The starting design was a 120-residue nanobody, modelled against a bacterial sequence designated RNA polymerase subunit sigma-54, possibly a single domain of that protein.

Target sequence: MRIPLEVTFRHMEPSAAAEARIAEKVAKLEQFFSQLTRCHVIVEAPHEHNRQGKLFQVSIDLTVPGGELLVTRGHNHQSHAHEDLYVAIRDAFDAAKRRLEDYARQQRGDVKQHAQPQVGARVDELEPE

Starting nanobody: QVQLQESGGGLVQPGGSLRLSCTASESTSNFLITGWYRQISGKERELVARIFYSDGSTDYSDSVKGRFTITRDNTKNTVYLQMNSLKRGDTAVYYCNAYRLVSSYVDQIWGQGTQVTVSS

Predicted starting complex, target first:
């Protein structure tokens, strides 16, 4: 089985190491949720002209039956940039897993949960330090 | 065309040991995860052990911790599963599995499986 994966780097050079780490995370998601059909990841480095550009941001667009799930997380502890990038990747994929867990539960019609909207992209809350 | 070739299965007495090998037909430079799964008769396939190429970390199922060890030999494109203190409940078909990055997709590969039988 194959999952299309596109990784886009913004405000930084492409990183083979980061791409491999992202692909590993995608493989772990597929092991958890086999109906995942496509993944697009955007990695954006800190950008000095943007107030939000002090953070690495990782956006994940997951294609599943019935639509797409979007997750965005940012991270900056003013540490080494290499460590900040991999923390942002980890945090975004942890959030992606939680979003897939919720999606899978809703598809199964799991018992009498409080009804809640599940459609659409989440209004993002950046993870502070 | 990457293929995974398993070997080392067989019949062993309780308390005995076996070492399974999984050899890739090509370089493993684009591999992400290699692991062992098993299918006990009448049950779904379950994770036994896996190794992550990025940092060499490993995961084990609780049922095999302390008894089984997964290791990697990059010079031979081979992953090993050392199985010690085998129990009758370890009887299963053992499958090698790998994930790799190919161009613009994540690719999953399975081996054909090797039978391990623990019986006296």
């Amino acid at each position: 089985m194959r999952i299309p994966l596109e990784v886009t780097f913004r405000h930084m050079e492409p990183s083979a190491a980061a791409e491999a780490r992202i692909a590993e995370k995608v493989a772990k998601l597929e092991q958890f949720f086999s109906q995942l059909t496509r993944c697009h990841v955007i990695v954006e480095a800190p950008h000095e002209h943007n107030r939000q550009g002090k953070l690495f941001q990782v956006s994940i667009d997951l294609t599943v039956p019935g639509g797409e799930l979007l997750v965005t997380r940012g991270h900056n502890h003013q540490s080494h940039a290499h460590e900040d990038l991999y923390v942002a990747i980890r945090d975004a994929f942890d959030a992606a897993k939680r979003r897939l867990e919720d999606y899978a539960r809703q598809q199964r019609g799991d018992v009498k949960q409080h009804a809640q909207p599940q459609v659409g992209a989440r209004v993002d809350e950046l993870e502070p330090e | 065309q990457v293929q995974l070739q398993e070997s080392g299965g067989g019949l062993v007495q309780p308390g005995g040991s076996l070492r399974l090998s999984c050899t890739a037909s090509e370089s493993t430079s684009n591999f992400l995860i290699t692991g062992w799964y098993r299918q006990i008769s009448g049950k779904e396939r379950e994770l036994v052990a896996r190794i992550f190429y990025s940092d060499g970390s490993t995961d084990y199922s609780d049922s095999v911790k302390g008894r089984f060890t997964i290791t990697r030999d990059n010079t031979k494109n081979t992953v090993y599963l050392q199985m010690n203190s085998l129990k009758r409940g370890d009887t299963a078909v053992y499958y090698c599995n790998a994930y790799r990055l190919v161009s613009s997709y994540v690719d999953q590969i399975w081996g054909q499986g090797t039978q391990v039988t623990v019986s006296s």

Residues are numbered sequentially along each chain, without an antibody numbering scheme. The nanobody sat against the target's N-terminal strand and an adjacent helix. In CDR3, S104, V106 and Q108 formed backbone hydrogen bonds with the target's L5, I3 and M1. Side chains from all three CDRs covered the helix between A23 and Q31, and the framework residue Y37 hydrogen-bonded to the target's Q31.

All structures were predicted, and every verdict on binding came from scoring their interfaces, not from measurement. Each mutant was built from, and compared with, the best design so far, called the incumbent.

## Mutant 1: D55F, Y99F and D107G

The nanobody's D55 had no stable contact. Y99 lay against the target's A27, E30 and Q31 and hydrogen-bonded to E30, while D107 formed a salt bridge with its R2. Together, D55F, Y99F and D107G were predicted to weaken binding greatly, and no reliable complex emerged. Losing both the hydroxyl and the salt bridge may have been responsible, although no single mutation could be blamed.

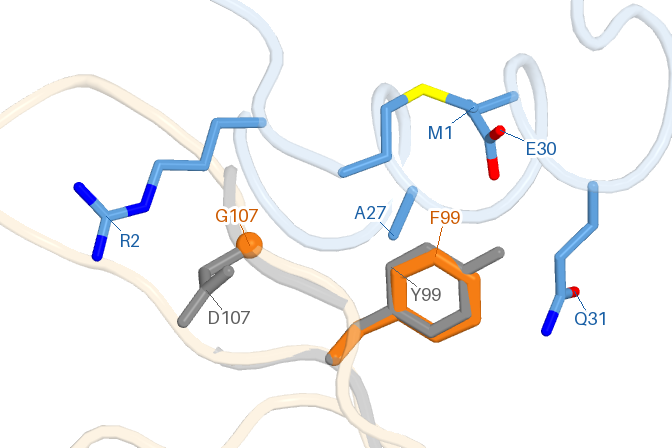
Y99F and D107G overlaid on the incumbent's pose near target R2, A27, E30 and Q31, with old side chains gray, new ones orange and target residues blue. Throughout, dashed lines are the polar contacts of just the one model drawn; the text follows the consensus of the predictions, so the two can differ.

## Mutant 2: Y99R

Y99R alone replaced the CDR3 ring that covered the target's A27, E30 and Q31. The mutant scored far below the incumbent and could not be placed with confidence. Arginine could in principle have paired with E30, but a flexible, charged chain was probably a poor substitute for a flat ring over A27.

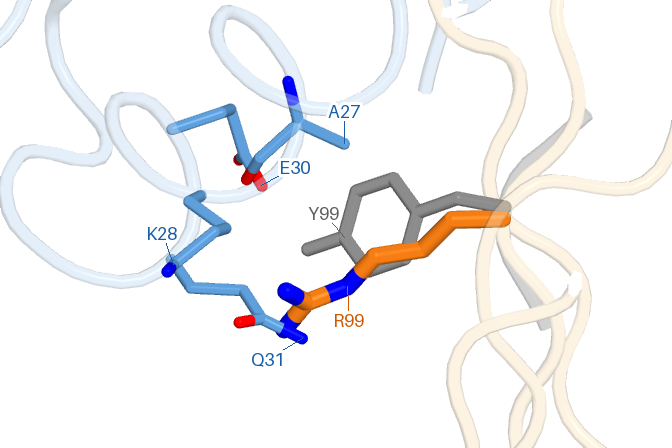
Y99R overlaid on the incumbent's pose beside target A27, K28, E30 and Q31.

## Mutant 3: T34A

T34A shortened a CDR1 residue that had no lasting contact with the target. Predicted affinity was higher, and the mutant became the incumbent. Alanine made no steady contact either, so the contacts did not explain the gain; an indirect effect on the neighbouring L32 and I33 was one possibility.

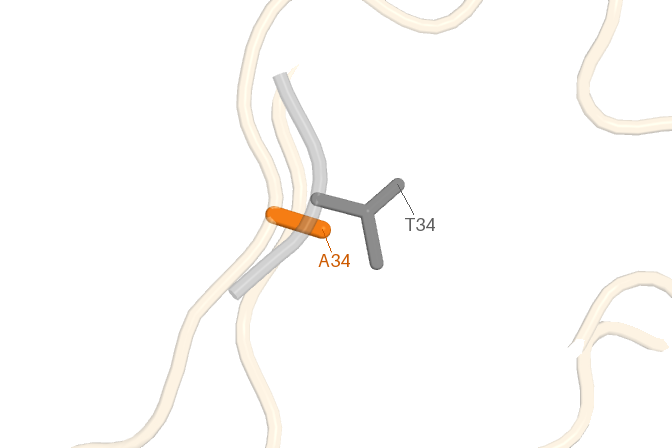
T34A, with no target residue near enough to be drawn.

## Mutant 4: V106T

V106 in CDR3 made a backbone hydrogen bond with the target's I3, and its side chain nestled among L5, A23, V26 and A27. With V106T, predicted affinity was much lower and the binding mode became uncertain. Threonine is nearly the same shape as valine, which suggested that this hydrophobic patch between strand and helix would not accept a hydroxyl in place of a methyl group.

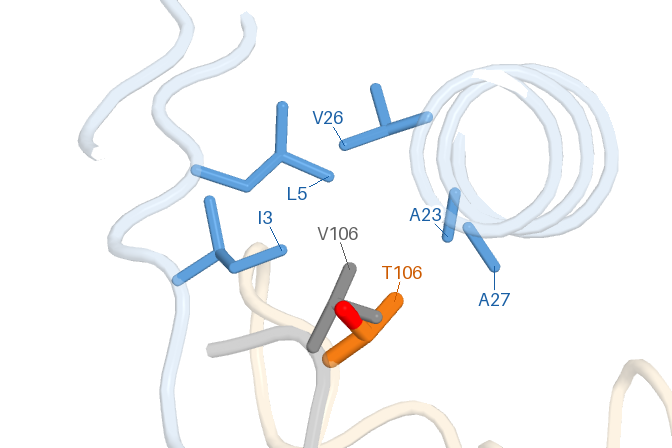
V106T overlaid on the incumbent's pose among target I3, L5, A23, V26 and A27.

## Mutant 5: L101I

L101I changed the branching of a CDR3 side chain that rested on the target's A23. It scored below the incumbent. Isoleucine still reached A23, so the contacts alone gave no explanation, but branching next to the backbone may have worsened the fit or constrained the loop.

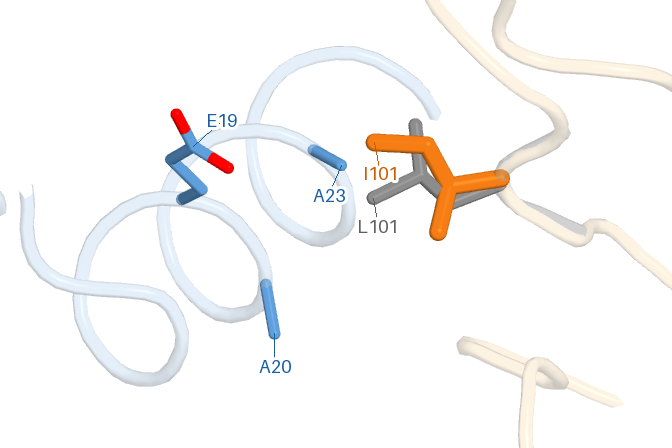
L101I beside target E19, A20 and A23.

## Mutant 6: S54A, Y99L and S104N

The nanobody's S54 hydrogen-bonded to the target's E24, Y99 to E30, and the backbone of S104 to L5. Combining S54A, Y99L and S104N was predicted to weaken binding sharply, leaving no dependable model of the complex. Hydroxyl partners for both glutamates had gone, along with the ring at position 99, and any of these losses could have mattered.

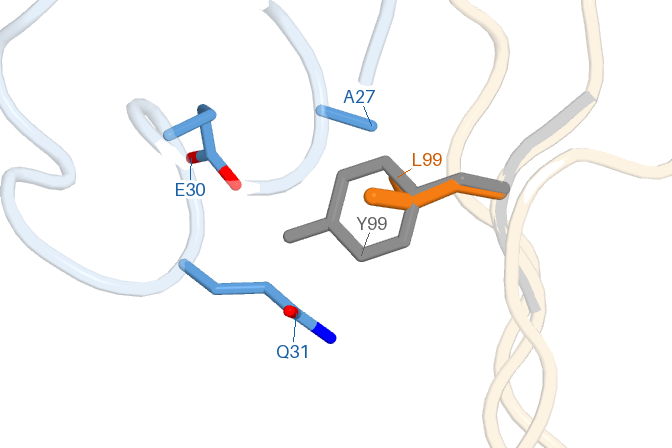
Y99L overlaid on the incumbent's pose near target A27, E30 and Q31.

## Mutant 7: F52L, S104M and D107T

F52L altered a CDR2 residue lying against the target's E24 and K28. S104M affected the residue paired with the backbone of L5, and D107T one that only grazed M1 and R2 in this incumbent. The combination scored far lower, with no clear docking arrangement. A bulkier residue at 104 might have disturbed the strand pairing, but the three effects could not be separated.

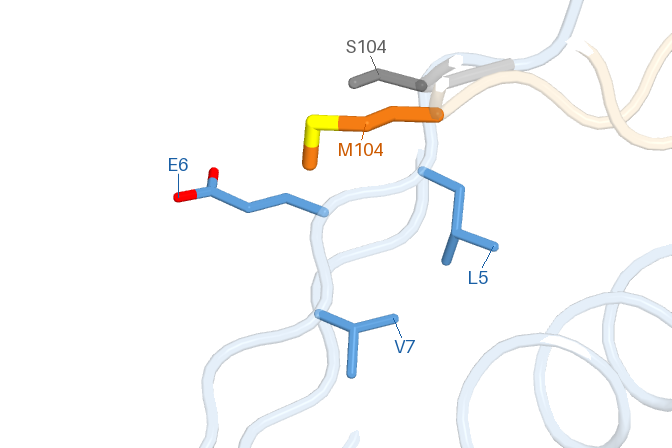
S104M overlaid on the incumbent's pose alongside target L5, E6 and V7.

## Mutant 8: F52Q, Y99D and L101R

F52Q, Y99D and L101R put polar or charged groups in place of three side chains that covered the target helix, at E24 and K28, at A27, E30 and Q31, and at A23, respectively. Predicted affinity fell steeply, and the nanobody's position was unresolved. Plausible causes included an aspartate facing E30 and the loss of nonpolar cover over both alanines.

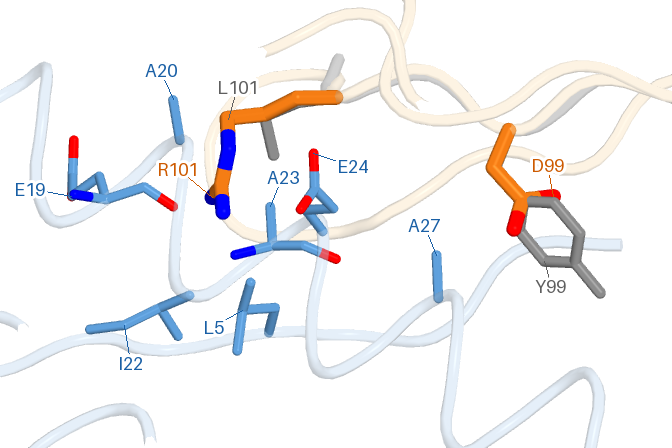
Y99D and L101R overlaid on the incumbent's pose near target E19, A20, A23, E24 and A27.

## Mutant 9: F52R

F52R placed a positive charge where the CDR2 phenylalanine had leaned on the target's E24 and K28. This mutant scored far below the incumbent and yielded no trustworthy pose. With the nanobody's R50 already close to K28, repulsion from a further cation may have outweighed any attraction to E24.

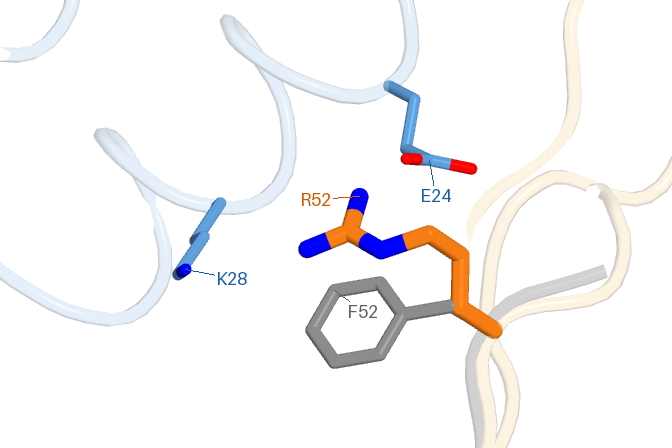
F52R overlaid on the incumbent's pose next to target E24 and K28.

## Mutant 10: L101V

L101V shortened the CDR3 side chain touching the target's A23. The change was predicted to weaken binding severely, and the complex was no longer confidently modelled. Valine branches next to the backbone as isoleucine does, but has less reach, which may explain why it fared worse than L101I.

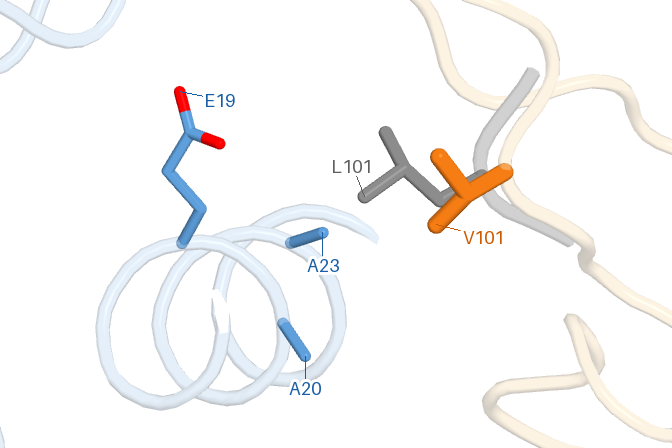
L101V overlaid on the incumbent's pose near target E19, A20 and A23.

## Mutant 11: F52D, S54T and S104G

F52D replaced the ring against the target's E24 and K28, S54T altered the hydrogen-bond partner of E24, and S104G removed the side chain of the residue paired with L5. The mutant scored above the incumbent and replaced it, carrying all three mutations forward.

D52 formed a salt bridge with K28, although it also lay against the like-charged E24. T54 touched E24 without the hydrogen bond, and G104 kept the backbone bond to L5. The salt bridge was an appealing explanation, consistent with the opposite outcome of F52R, but glycine could also have helped by easing the CDR3 backbone.

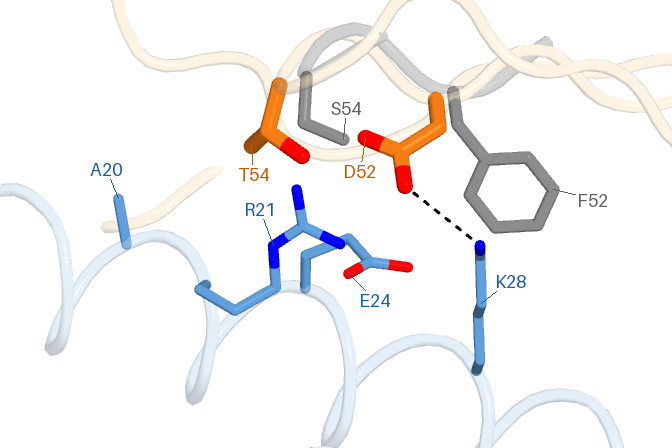
F52D and S54T near target A20, R21, E24 and K28.

## Mutant 12: R50E

R50 in CDR2 hydrogen-bonded to the target's Q31 and lay against K28, despite their shared charge. Reversing that charge with R50E gave a far lower predicted affinity and no credible pose. Arginine's reach and its bond to Q31 probably mattered more than the repulsion, and glutamate would also have added a negative charge near the nanobody's own D52.

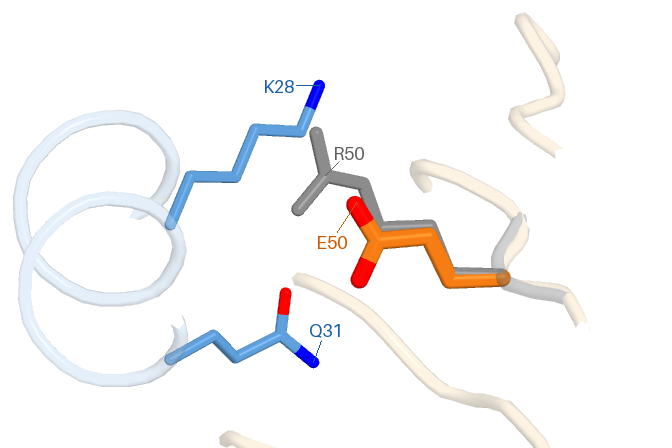
R50E overlaid on the incumbent's pose beside target K28 and Q31.

## Mutant 13: I33F, Y99D and Y105G

I33 in CDR1 contacted the target's A27, K28 and Q31, Y99 contacted A27, E30 and Q31, and Y105 lay along R2 and hydrogen-bonded to it. The set I33F, Y99D and Y105G scored far below the incumbent, without a well-defined complex. Crowding at position 33, repulsion from E30 and lost cover over R2 were all possible causes.

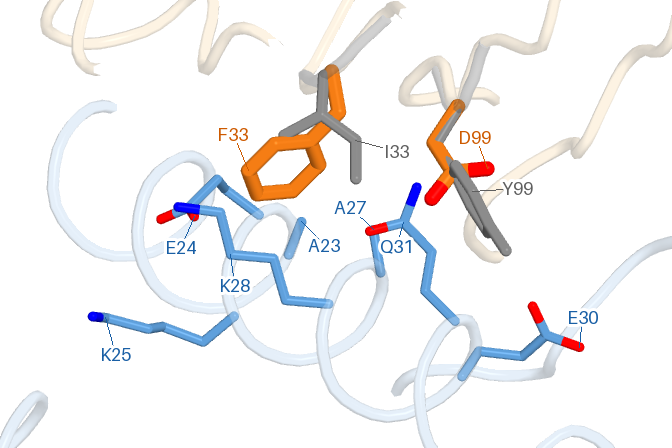
I33F and Y99D overlaid on the incumbent's pose near target A27, K28, E30 and Q31.

## Mutant 14: T54S

T54S returned the CDR2 threonine resting against the target's E24 to the original serine. It was predicted to strengthen binding, and the mutant became the incumbent.

The hydrogen bond to E24 reappeared, perhaps because serine could orient its hydroxyl more freely. The framework residue L47 gained contact with Q31, while I33 drew away from Q31, and R50 and D52 no longer pressed against K28 and E24, respectively. The earlier gain in mutant 11 therefore probably came from F52D, S104G or both.

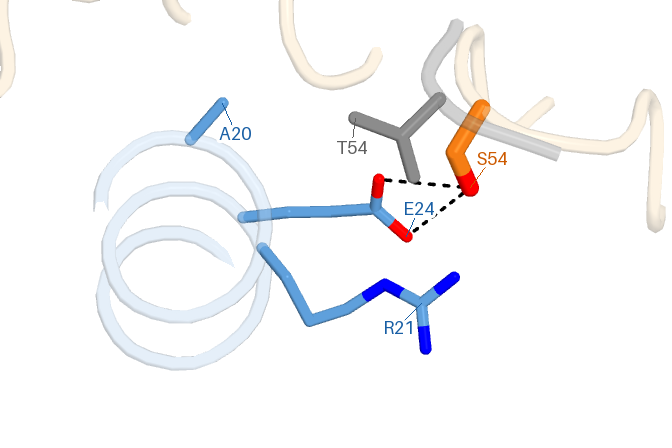
T54S near target A20, R21 and E24.

## Mutant 15: D52W, Y99N and V106F

D52W removed the salt-bridge partner of the target's K28, Y99N replaced the ring beside E30, and V106F enlarged the residue seated among L5, A23, V26 and A27. Predicted affinity was far lower, and no convincing placement was found. Phenylalanine may have overfilled the hydrophobic patch, though the other two mutations offered equally reasonable explanations.

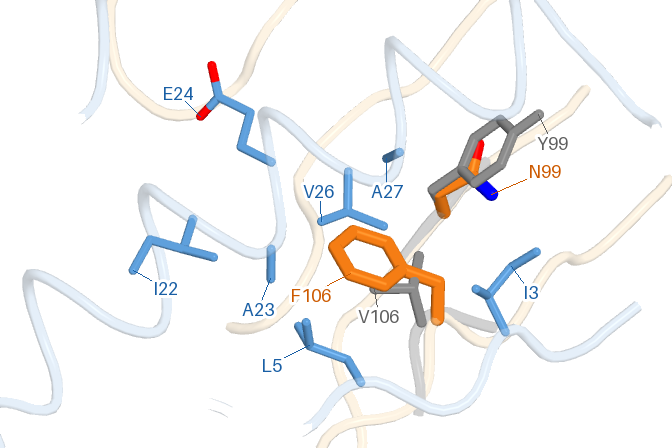
V106F and Y99N overlaid on the incumbent's pose near target I3, L5, A23, V26 and A27.

## Mutant 16: Y105F

Y105F removed the hydroxyl from a CDR3 ring that now lay against the target's R2 and P4. Predicted affinity was essentially unchanged, and the incumbent was retained. Phenylalanine made the same contacts, suggesting that the hydroxyl contributed little here.

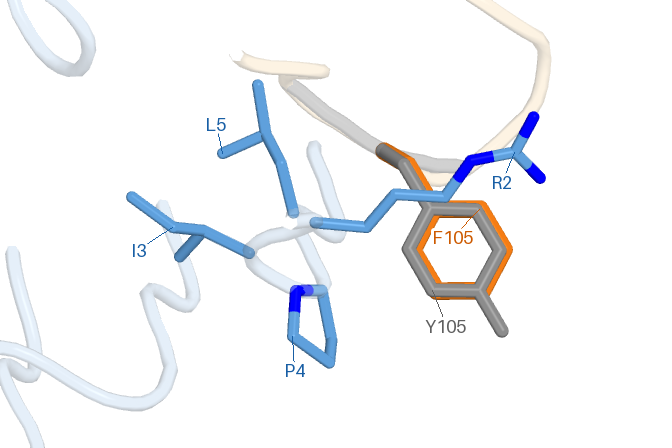
Y105F alongside target R2, I3, P4 and L5.

## Mutant 17: L32P, Y99F and Y105M

L32 in CDR1 touched the target's A23 and E24, Y99 covered A27, E30 and Q31, and Y105 met R2 and P4. With L32P, Y99F and Y105M, the nanobody scored far below the incumbent.

It also adopted a different pose: P32 contacted A16, F99 moved to E19, A20 and A23, and M105 only brushed P4. Losing the hydrogen bond to E30 may have let the nanobody slip along the helix, but proline could equally have reshaped CDR1.

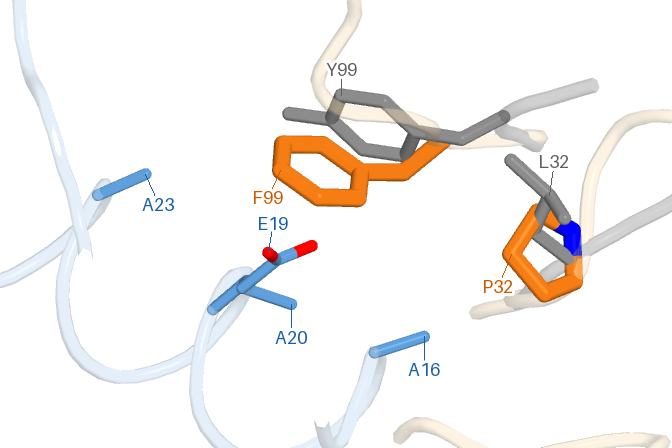
Y99F and L32P near target A16, E19, A20 and A23, with the incumbent overlaid on the new pose.

## The resulting design and the target's preferences

The best design was mutant 14, which differed from the start by T34A, F52D and S104G. It scored far above the starting nanobody, and its interface was predicted with confidence.

Final nanobody: QVQLQESGGGLVQPGGSLRLSCTASESTSNFLIAGWYRQISGKERELVARIDYSDGSTDYSDSVKGRFTITRDNTKNTVYLQMNSLKRGDTAVYYCNAYRLVSGYVDQIWGQGTQVTVSS

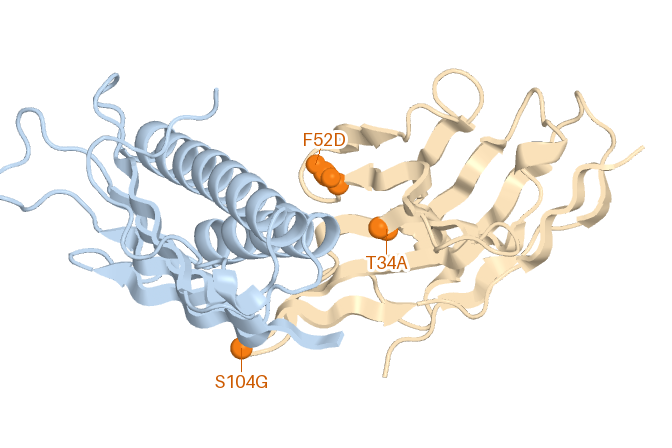
The final complex, with the target pale blue, the nanobody pale orange and the side chains that differ from the start as orange spheres.

The predictions favoured a CDR3 whose backbone paired with the target's M1, I3 and L5 through positions 108, 106 and 104, with glycine acceptable at 104. They favoured valine at 106 for the hydrophobic patch between strand and helix, and leucine at 101 over A23. Tyrosine at 99 covered A27 and bonded to E30, and every mutant lacking it scored far lower, although only Y99R tested the position alone. Either tyrosine or phenylalanine served at 105.

Along the helix, the preferred nanobody side chains were arginine at 50 for the target's Q31 and serine at 54 for E24. Aspartate at 52, paired with K28, was part of the best design, though its benefit was never isolated. Alanine was preferred to threonine at 34, outside the interface. L32, I33, Y37, L47 and D107 also made contacts, but none was varied alone. The predictions argued against a polar group at 106, branching next to the backbone at 101, arginine at 52 or 99, and charge reversal at 50.